A phenylalanine on a loop, with a leucine and a helix-borne glutamate nearby, marks the binding site on this target, an SSI family serine proteinase inhibitor from Streptomyces. The binder is a 63-residue helical minibinder. Every structure and outcome described here is computed, and none has been measured.

Target sequence: MTRRFRRLARTPLLVPVLAALTLAAAAPSPPQSQETRPLGRFRLSLHEGPSPSGRVLARAVLNCFPSDGSTHPHPAQACEVLSRARGDFAALRPHNRPCPMVSRPVTAVAEGTWRGEPRGFAHTYANRCAAETGTARVFALAPSRGRGAG

Starting binder: GDDDDDKSLKAYANHILKRYKKIKKKSKSEEEIKKRMKKMAKNFDDQGQKAYKAVMKRLFPNQ

Predicted structure:
């Protein structure tokens, strides 16, 4: 039984091109008003359909304690509700309010931190009313008239 | 640790004072102010409750 010749081709240029993943973590931001950093910081979005990858219907920034720089319509009240849940969106207590029996799914997404700990949330609701009610209005990201979906 | 707790208490106190200013503008009486402040504070965690008690004692010392 003769062995097949294995010829090791020398590749003199192994450029680990995509080892560029090392670039991401190292950029320290210039210090900004560290004394005013919020206890909670979130990006909130509502997406059309049953997936976080759907078209964005609305988004907001929610800063908590203090709420300065928030674009949420009612940031102080949203932060108070989140304080009880310790920044855990899944632990928010739904409001007991009826919603229309309309199936127009939306997906609520939150990404951020609470007291330095990462927080993530994604949940699909039957409609926008259910998303608002189910999150104690933390996902009420537009005036009560709602956004006309473009 | 203790630095994180102190930072949390300060952050809550600042929030409570800002809410007080807004509540005061909308309220017709001290009773209404206290009622709205109490309703707000019911949602706070343990650190928020601690800060609330301290701020209210400072705002309403003769009560």
């Amino acid at each position: 039984m003769t062995r097949r010749f294995r010829r090791l081709a020398r590749t003199p240029l192994l450029v680990p091109v995509l080892a560029a993943l090392t670039l991401a973590a190292a950029a320290p931001s210039p210090p900004q008003s560290q004394e005013t950093r919020p206890l909670g910081r979130f990006r909130l979005s509502l997406h059309e359909g049953p997936s976080p990858s759907g078209r964005v219907l609305a988004r907001a920034v929610l800063n908590c304690f203090p709420s300065d720089g928030s674009t949420h319509p009612h940031p102080a009240q949203a932060c108070e509700v989140l304080s009880r849940a310790r920044g855990d969106f899944a632990a928010l207590r739904p409001h007991n309010r009826p919603c229309p029996m309309v199936s127009r799914p939306v997906t609520a997404v939150a990404e951020g931190t609470w007291r330095g700990e990462p927080r993530g949330f994604a949940h699909t609701y039957a409609n926008r009313c259910a998303a608002e009610t189910g999150t104690a209005r933390v996902f009420a990201l537009a005036p009560s008239r709602g956004r006309g979906a473009g | 640790g203790d630095d994180d707790d102190d930072k949390s208490l300060k952050a809550y106190a600042n929030h409570i004072l800002k809410r007080y200013k807004k509540i005061k503008k909308k309220s017709k009486s001290e009773e209404e102010i206290k009622k709205r402040m109490k309703k707000m504070a019911k949602n706070f965690d343990d650190q928020g409750q601690k800060a609330y008690k301290a701020v209210m004692k400072r705002l309403f010392p003769n009560q």

In the starting model, the binder's first helix lies across target Leu39 and Phe65, while residues from its first two helices and the following loop surround target Glu80. Each candidate makes one substitution in the working design, the best binder so far.

The first candidate, N43Q in helix 2, is predicted to be beneficial. Like the asparagine, glutamine rests against target Glu80 and forms a backbone-to-backbone hydrogen bond with target Arg84. Those unchanged contacts do not explain the gain, although binder Ser8 now also touches target Leu39. Gln43 is kept.

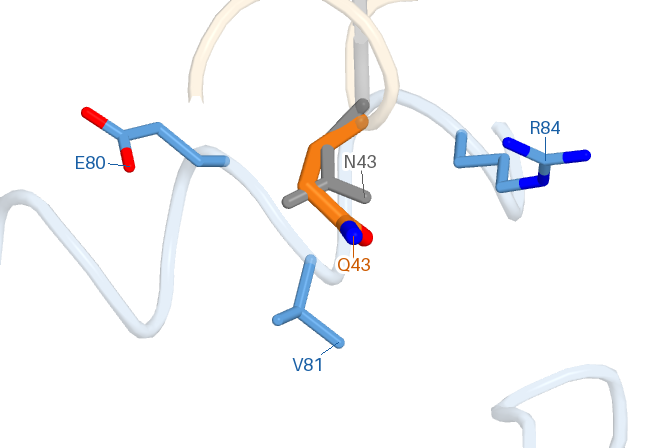
N43Q beside target Glu80, Val81 and Arg84, with the old side chain gray, the new one orange and target residues blue. Dashes in these pictures mark polar contacts in a single prediction; the discussion ignores those that don't recur across predictions.

M40E, also in helix 2, is predicted to be strongly deleterious. Met40 lies against target Glu80, and with glutamate there the binder cannot be placed reliably. Repulsion between neighboring carboxylates is a likely cause, and methionine stays.

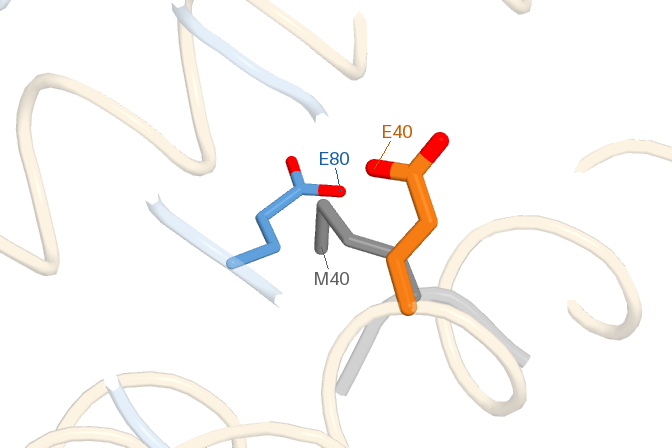
M40E laid onto the earlier pose, with target Glu80.

In helix 1, D5W is predicted to be deleterious. Asp5 forms a salt bridge with target Arg115, whereas tryptophan finds no lasting contact. The candidate seems to give up a charge pair for nothing, and it is dropped.

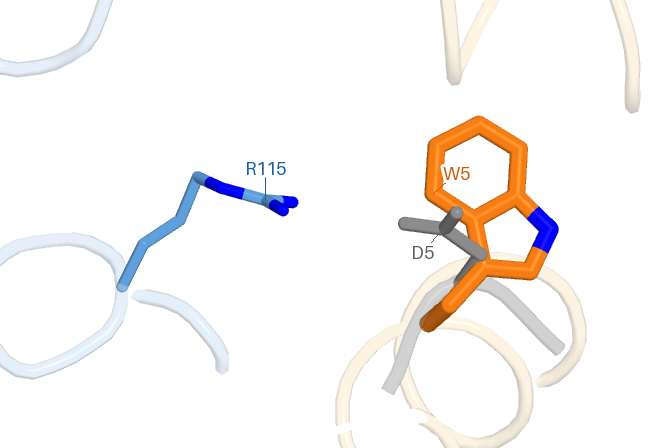
D5W with target Arg115.

For A11S, further along helix 1, the predicted effect is strongly deleterious. Serine keeps alanine's contacts with target Leu39 and Phe65 and adds a hydrogen bond to the Phe65 backbone. That bond may not repay the cost of stripping water from a hydroxyl in hydrophobic surroundings.

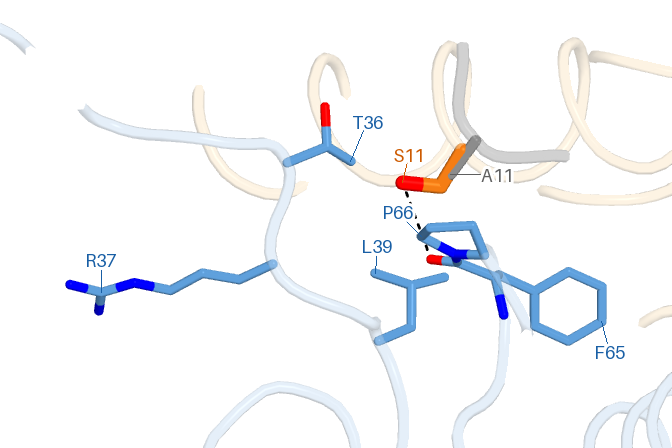
A11S with target Thr36, Arg37, Leu39, Phe65 and Pro66.

A11I is predicted to be strongly deleterious as well. Where alanine sits against target Leu39 and Phe65, isoleucine leaves the binding arrangement uncertain. It branches at the beta carbon, right beside the backbone, which may suit neither the helix nor this surface. Ala11 stays.

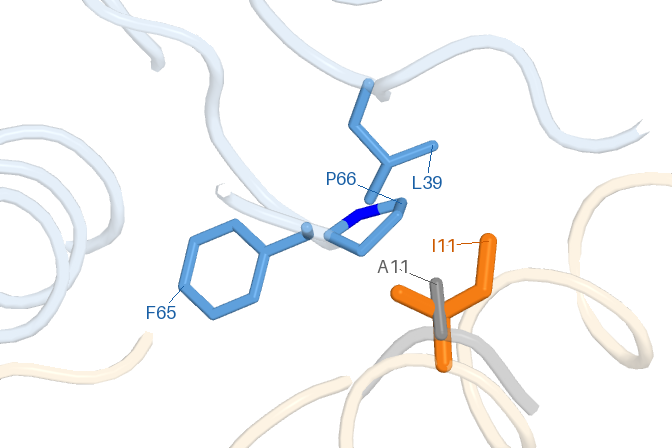
A11I with target Leu39, Phe65 and Pro66.

F44L, in the loop after helix 2, is predicted to be beneficial. Both side chains touch target Phe65 and Glu80, so the contacts alone give no reason. Perhaps leucine fits between them more easily than a rigid ring. Leu44 joins Gln43 in the working design.

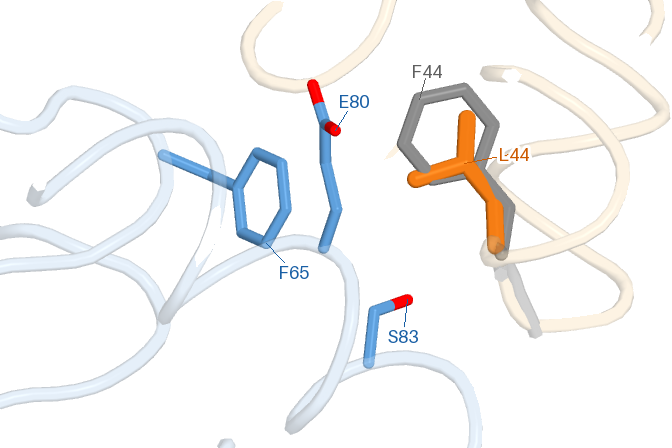
F44L with target Phe65, Glu80 and Ser83.

Back in helix 1, Y12G is predicted to be strongly deleterious. Tyr12 covers target Leu39 and Phe65 and hydrogen-bonds to target Ser83. Glycine has no side chain for either job and tends to loosen helices, which may be why no dependable complex emerges.

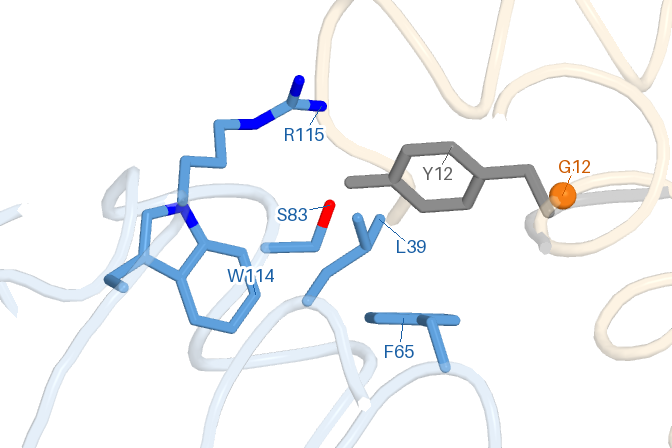
Y12G laid onto the earlier pose, with target Leu39, Phe65, Ser83, Trp114 and Arg115.

The prediction for Y12W is also strongly deleterious, and the binder's placement is again uncertain. Tryptophan is aromatic, but it is bulkier and lacks tyrosine's hydroxyl for bonding to target Ser83. The position appears to need more than a ring, so Tyr12 remains.

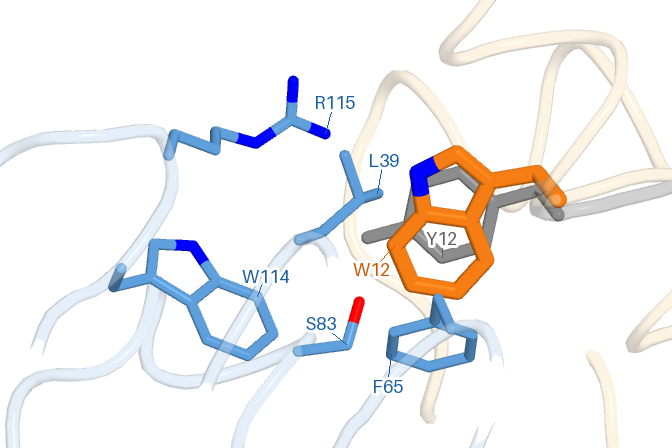
Y12W laid onto the earlier pose, with target Leu39, Phe65, Ser83, Trp114 and Arg115.

The loop substitution L44I is predicted to be strongly deleterious. Isoleucine keeps leucine's contact with target Glu80 but loses Phe65, and the backbone bond from binder Gln43 to target Arg84 disappears. The two side chains are isomers, so shape is the likely issue. Leucine is retained.

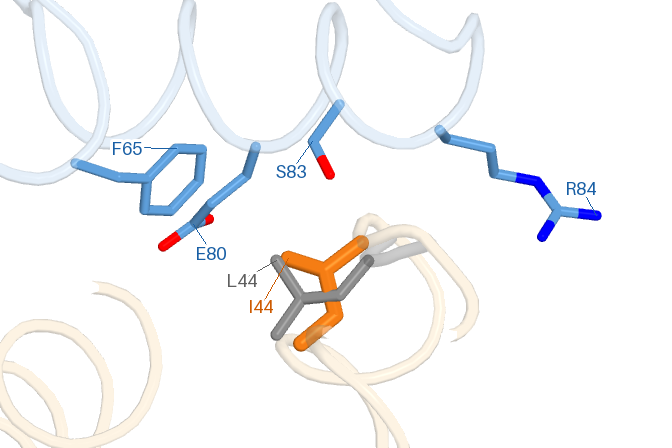
L44I with target Phe65, Glu80, Ser83 and Arg84.

At the next loop position, D45K is predicted to be strongly deleterious. In the working design, Asp45 hydrogen-bonds through its backbone to target Ser83 and forms a salt bridge with target Arg115. Lysine yields no trustworthy arrangement, plausibly because it turns attraction into repulsion.

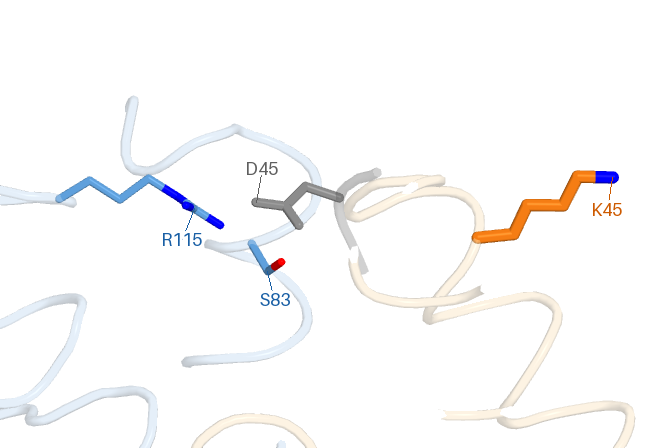
D45K laid onto the earlier pose, with target Ser83 and Arg115.

D45N, too, is predicted to be strongly deleterious. Asparagine has nearly aspartate's shape but cannot form the salt bridge with target Arg115, and the complex becomes uncertain. This suggests that the negative charge itself matters. Asp45 is kept.

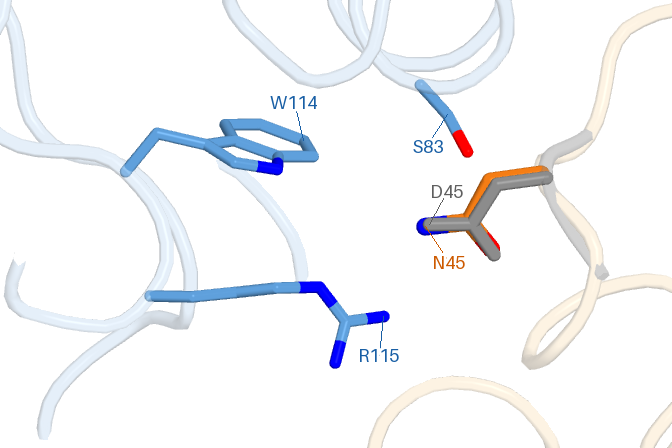
D45N laid onto the earlier pose, with target Ser83, Trp114 and Arg115.

Q43N, which restores the starting residue, is predicted to be neutral. Asparagine keeps the contact with target Glu80 and the backbone bond to Arg84, and also touches Val81. Glutamine's earlier advantage is not evident now that binder Leu44 is present, so it may depend on context. Gln43 stays.

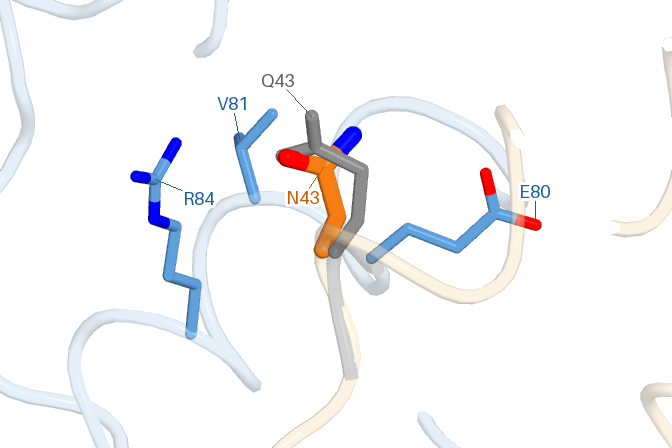
Q43N with target Glu80, Val81 and Arg84.

H15N, in helix 1, has a strongly deleterious predicted effect. His15 lies against target Phe65, Ala76 and Glu80 and hydrogen-bonds to that glutamate. With asparagine, the model settles on no reliable placement. The smaller amide probably cannot combine packing and bonding as the ring does, and histidine remains.

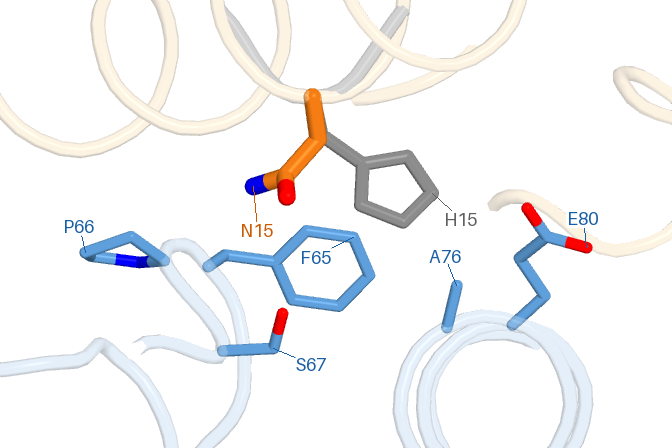
H15N laid onto the earlier pose, with target Phe65, Pro66, Ser67, Ala76 and Glu80.

In the same helix, A11L is predicted to be beneficial. Leucine meets the same target residues as alanine, Leu39 and Phe65, and presumably covers them more fully. Unlike serine it is nonpolar, and unlike isoleucine it branches away from the backbone, which could account for all three results. Leu11 enters the working design.

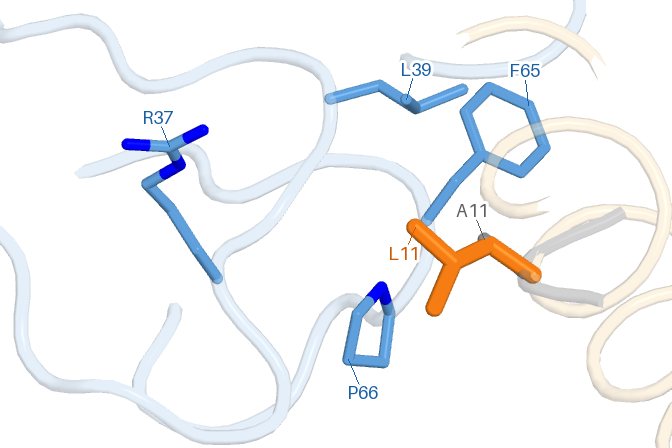
A11L with target Arg37, Leu39, Phe65 and Pro66.

The loop candidate D45Q is predicted to be strongly deleterious and is discarded. Aspartate's links to target Ser83 and Arg115 give way to an uncertain complex. Glutamine, like asparagine and lysine, lacks a negative charge, which strengthens the case that the salt bridge matters.

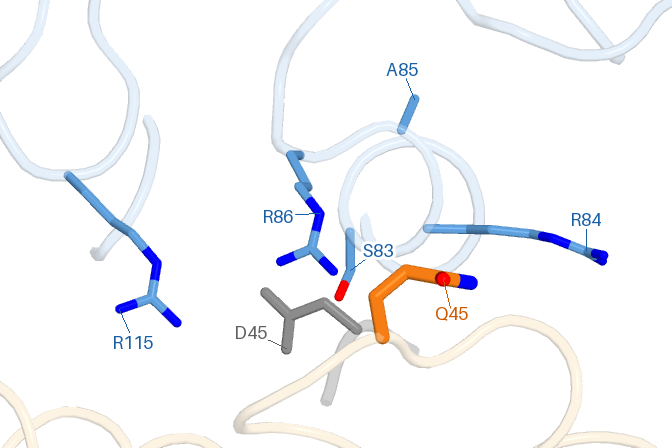
D45Q laid onto the earlier pose, with target Ser83, Arg84, Ala85, Arg86 and Arg115.

In helix 3, Q47M is predicted to be deleterious. Gln47 only grazes target Arg115, whereas methionine settles against it. The arginine gains a salt bridge with binder Asp5 but loses the one with binder Asp45, so the new packing may displace a more valuable interaction. Gln47 is retained.

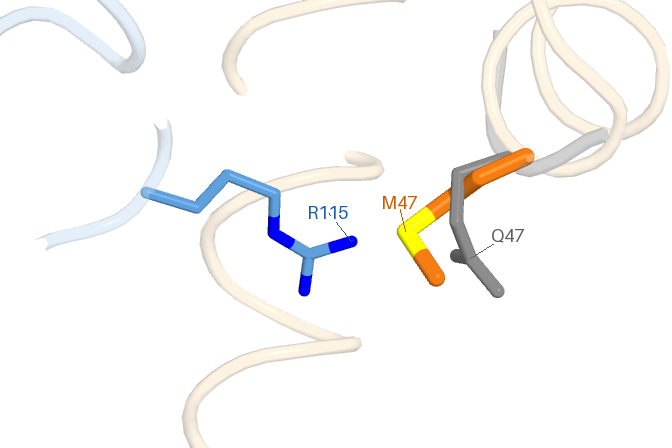
Q47M with target Arg115.

Tried with binder Leu11 in place, L44I is again predicted to be strongly deleterious. Isoleucine touches target Glu80 but not Phe65, and a new hydrogen bond from binder Gln47 to target Arg115 does not compensate. Losing Phe65 is common to both attempts and is the likeliest cause. Leu44 stays.

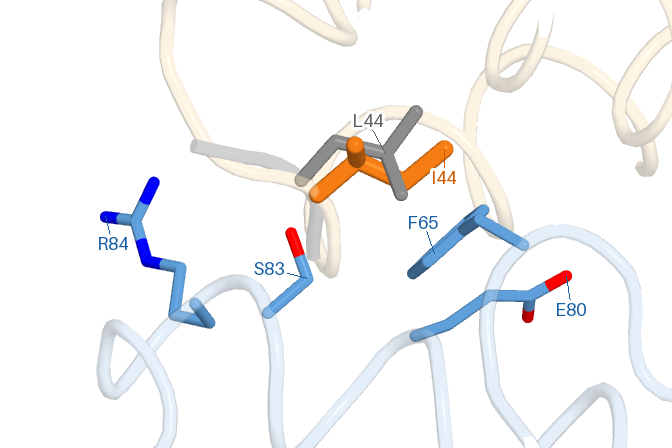
L44I with target Phe65, Glu80, Ser83 and Arg84.

For Q43L in helix 2, the predicted effect is neutral. Leucine preserves the contact with target Glu80 and the backbone bond to Arg84, and adds Val81. A bond between backbones needs no particular side chain, which may explain the tolerance. The working design keeps glutamine.

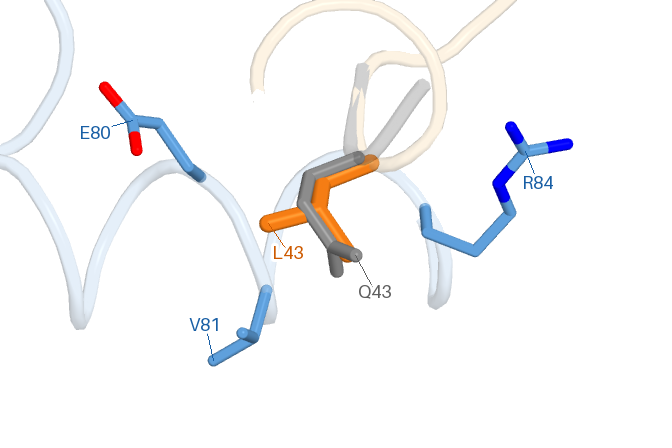
Q43L with target Glu80, Val81 and Arg84.

D46Y, in helix 3, is predicted to be deleterious. Asp46 forms a salt bridge with target Arg86, while tyrosine makes no consistent contact. As at binder position 5, an aromatic ring appears to be a poor exchange for a charge pair, and aspartate stays.

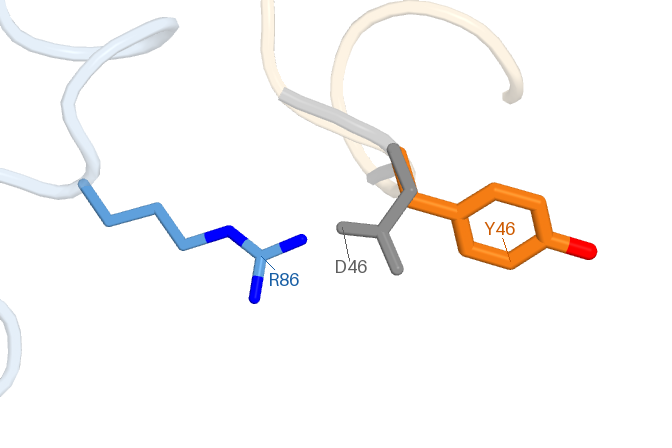
D46Y with target Arg86.

The best design overall carries A11L, N43Q and F44L. Together they are predicted to be strongly beneficial relative to the start, and the interface is modelled with confidence.

Final binder: GDDDDDKSLKLYANHILKRYKKIKKKSKSEEEIKKRMKKMAKQLDDQGQKAYKAVMKRLFPNQ

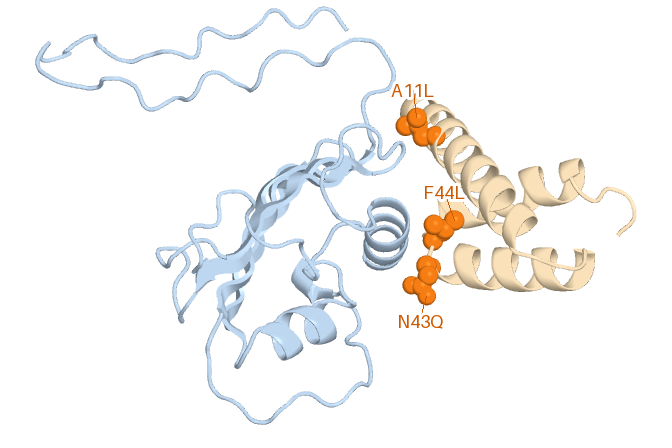
The final complex, with the target pale blue, the binder pale orange and the side chains changed by A11L, N43Q and F44L as orange spheres.

The predictions favor a binder that covers target Leu39 and Phe65 with well-fitted side chains: leucine at binder positions 11 and 44, tyrosine at 12 to reach target Ser83 as well, and histidine at 15 to span target Phe65 and Glu80. Beside that glutamate, methionine suits binder position 40, while position 43 accepts glutamine, asparagine or leucine with its backbone bond intact.

Around this core, they favor acids facing the target's arginines, above all binder Asp45 for Arg115, and also binder Asp46 for Arg86. Binder Asp5 is preferred to tryptophan, though its salt bridge comes and goes. Binder Lys18 and Arg19 pair with target Asp68 and Glu80, but their importance is untested. The changes to avoid in the binder are isoleucine at 11 or 44, serine at 11, glycine or tryptophan at 12, asparagine at 15, an acid at 40, loss of the negative charge at 45 or 46, and methionine at 47.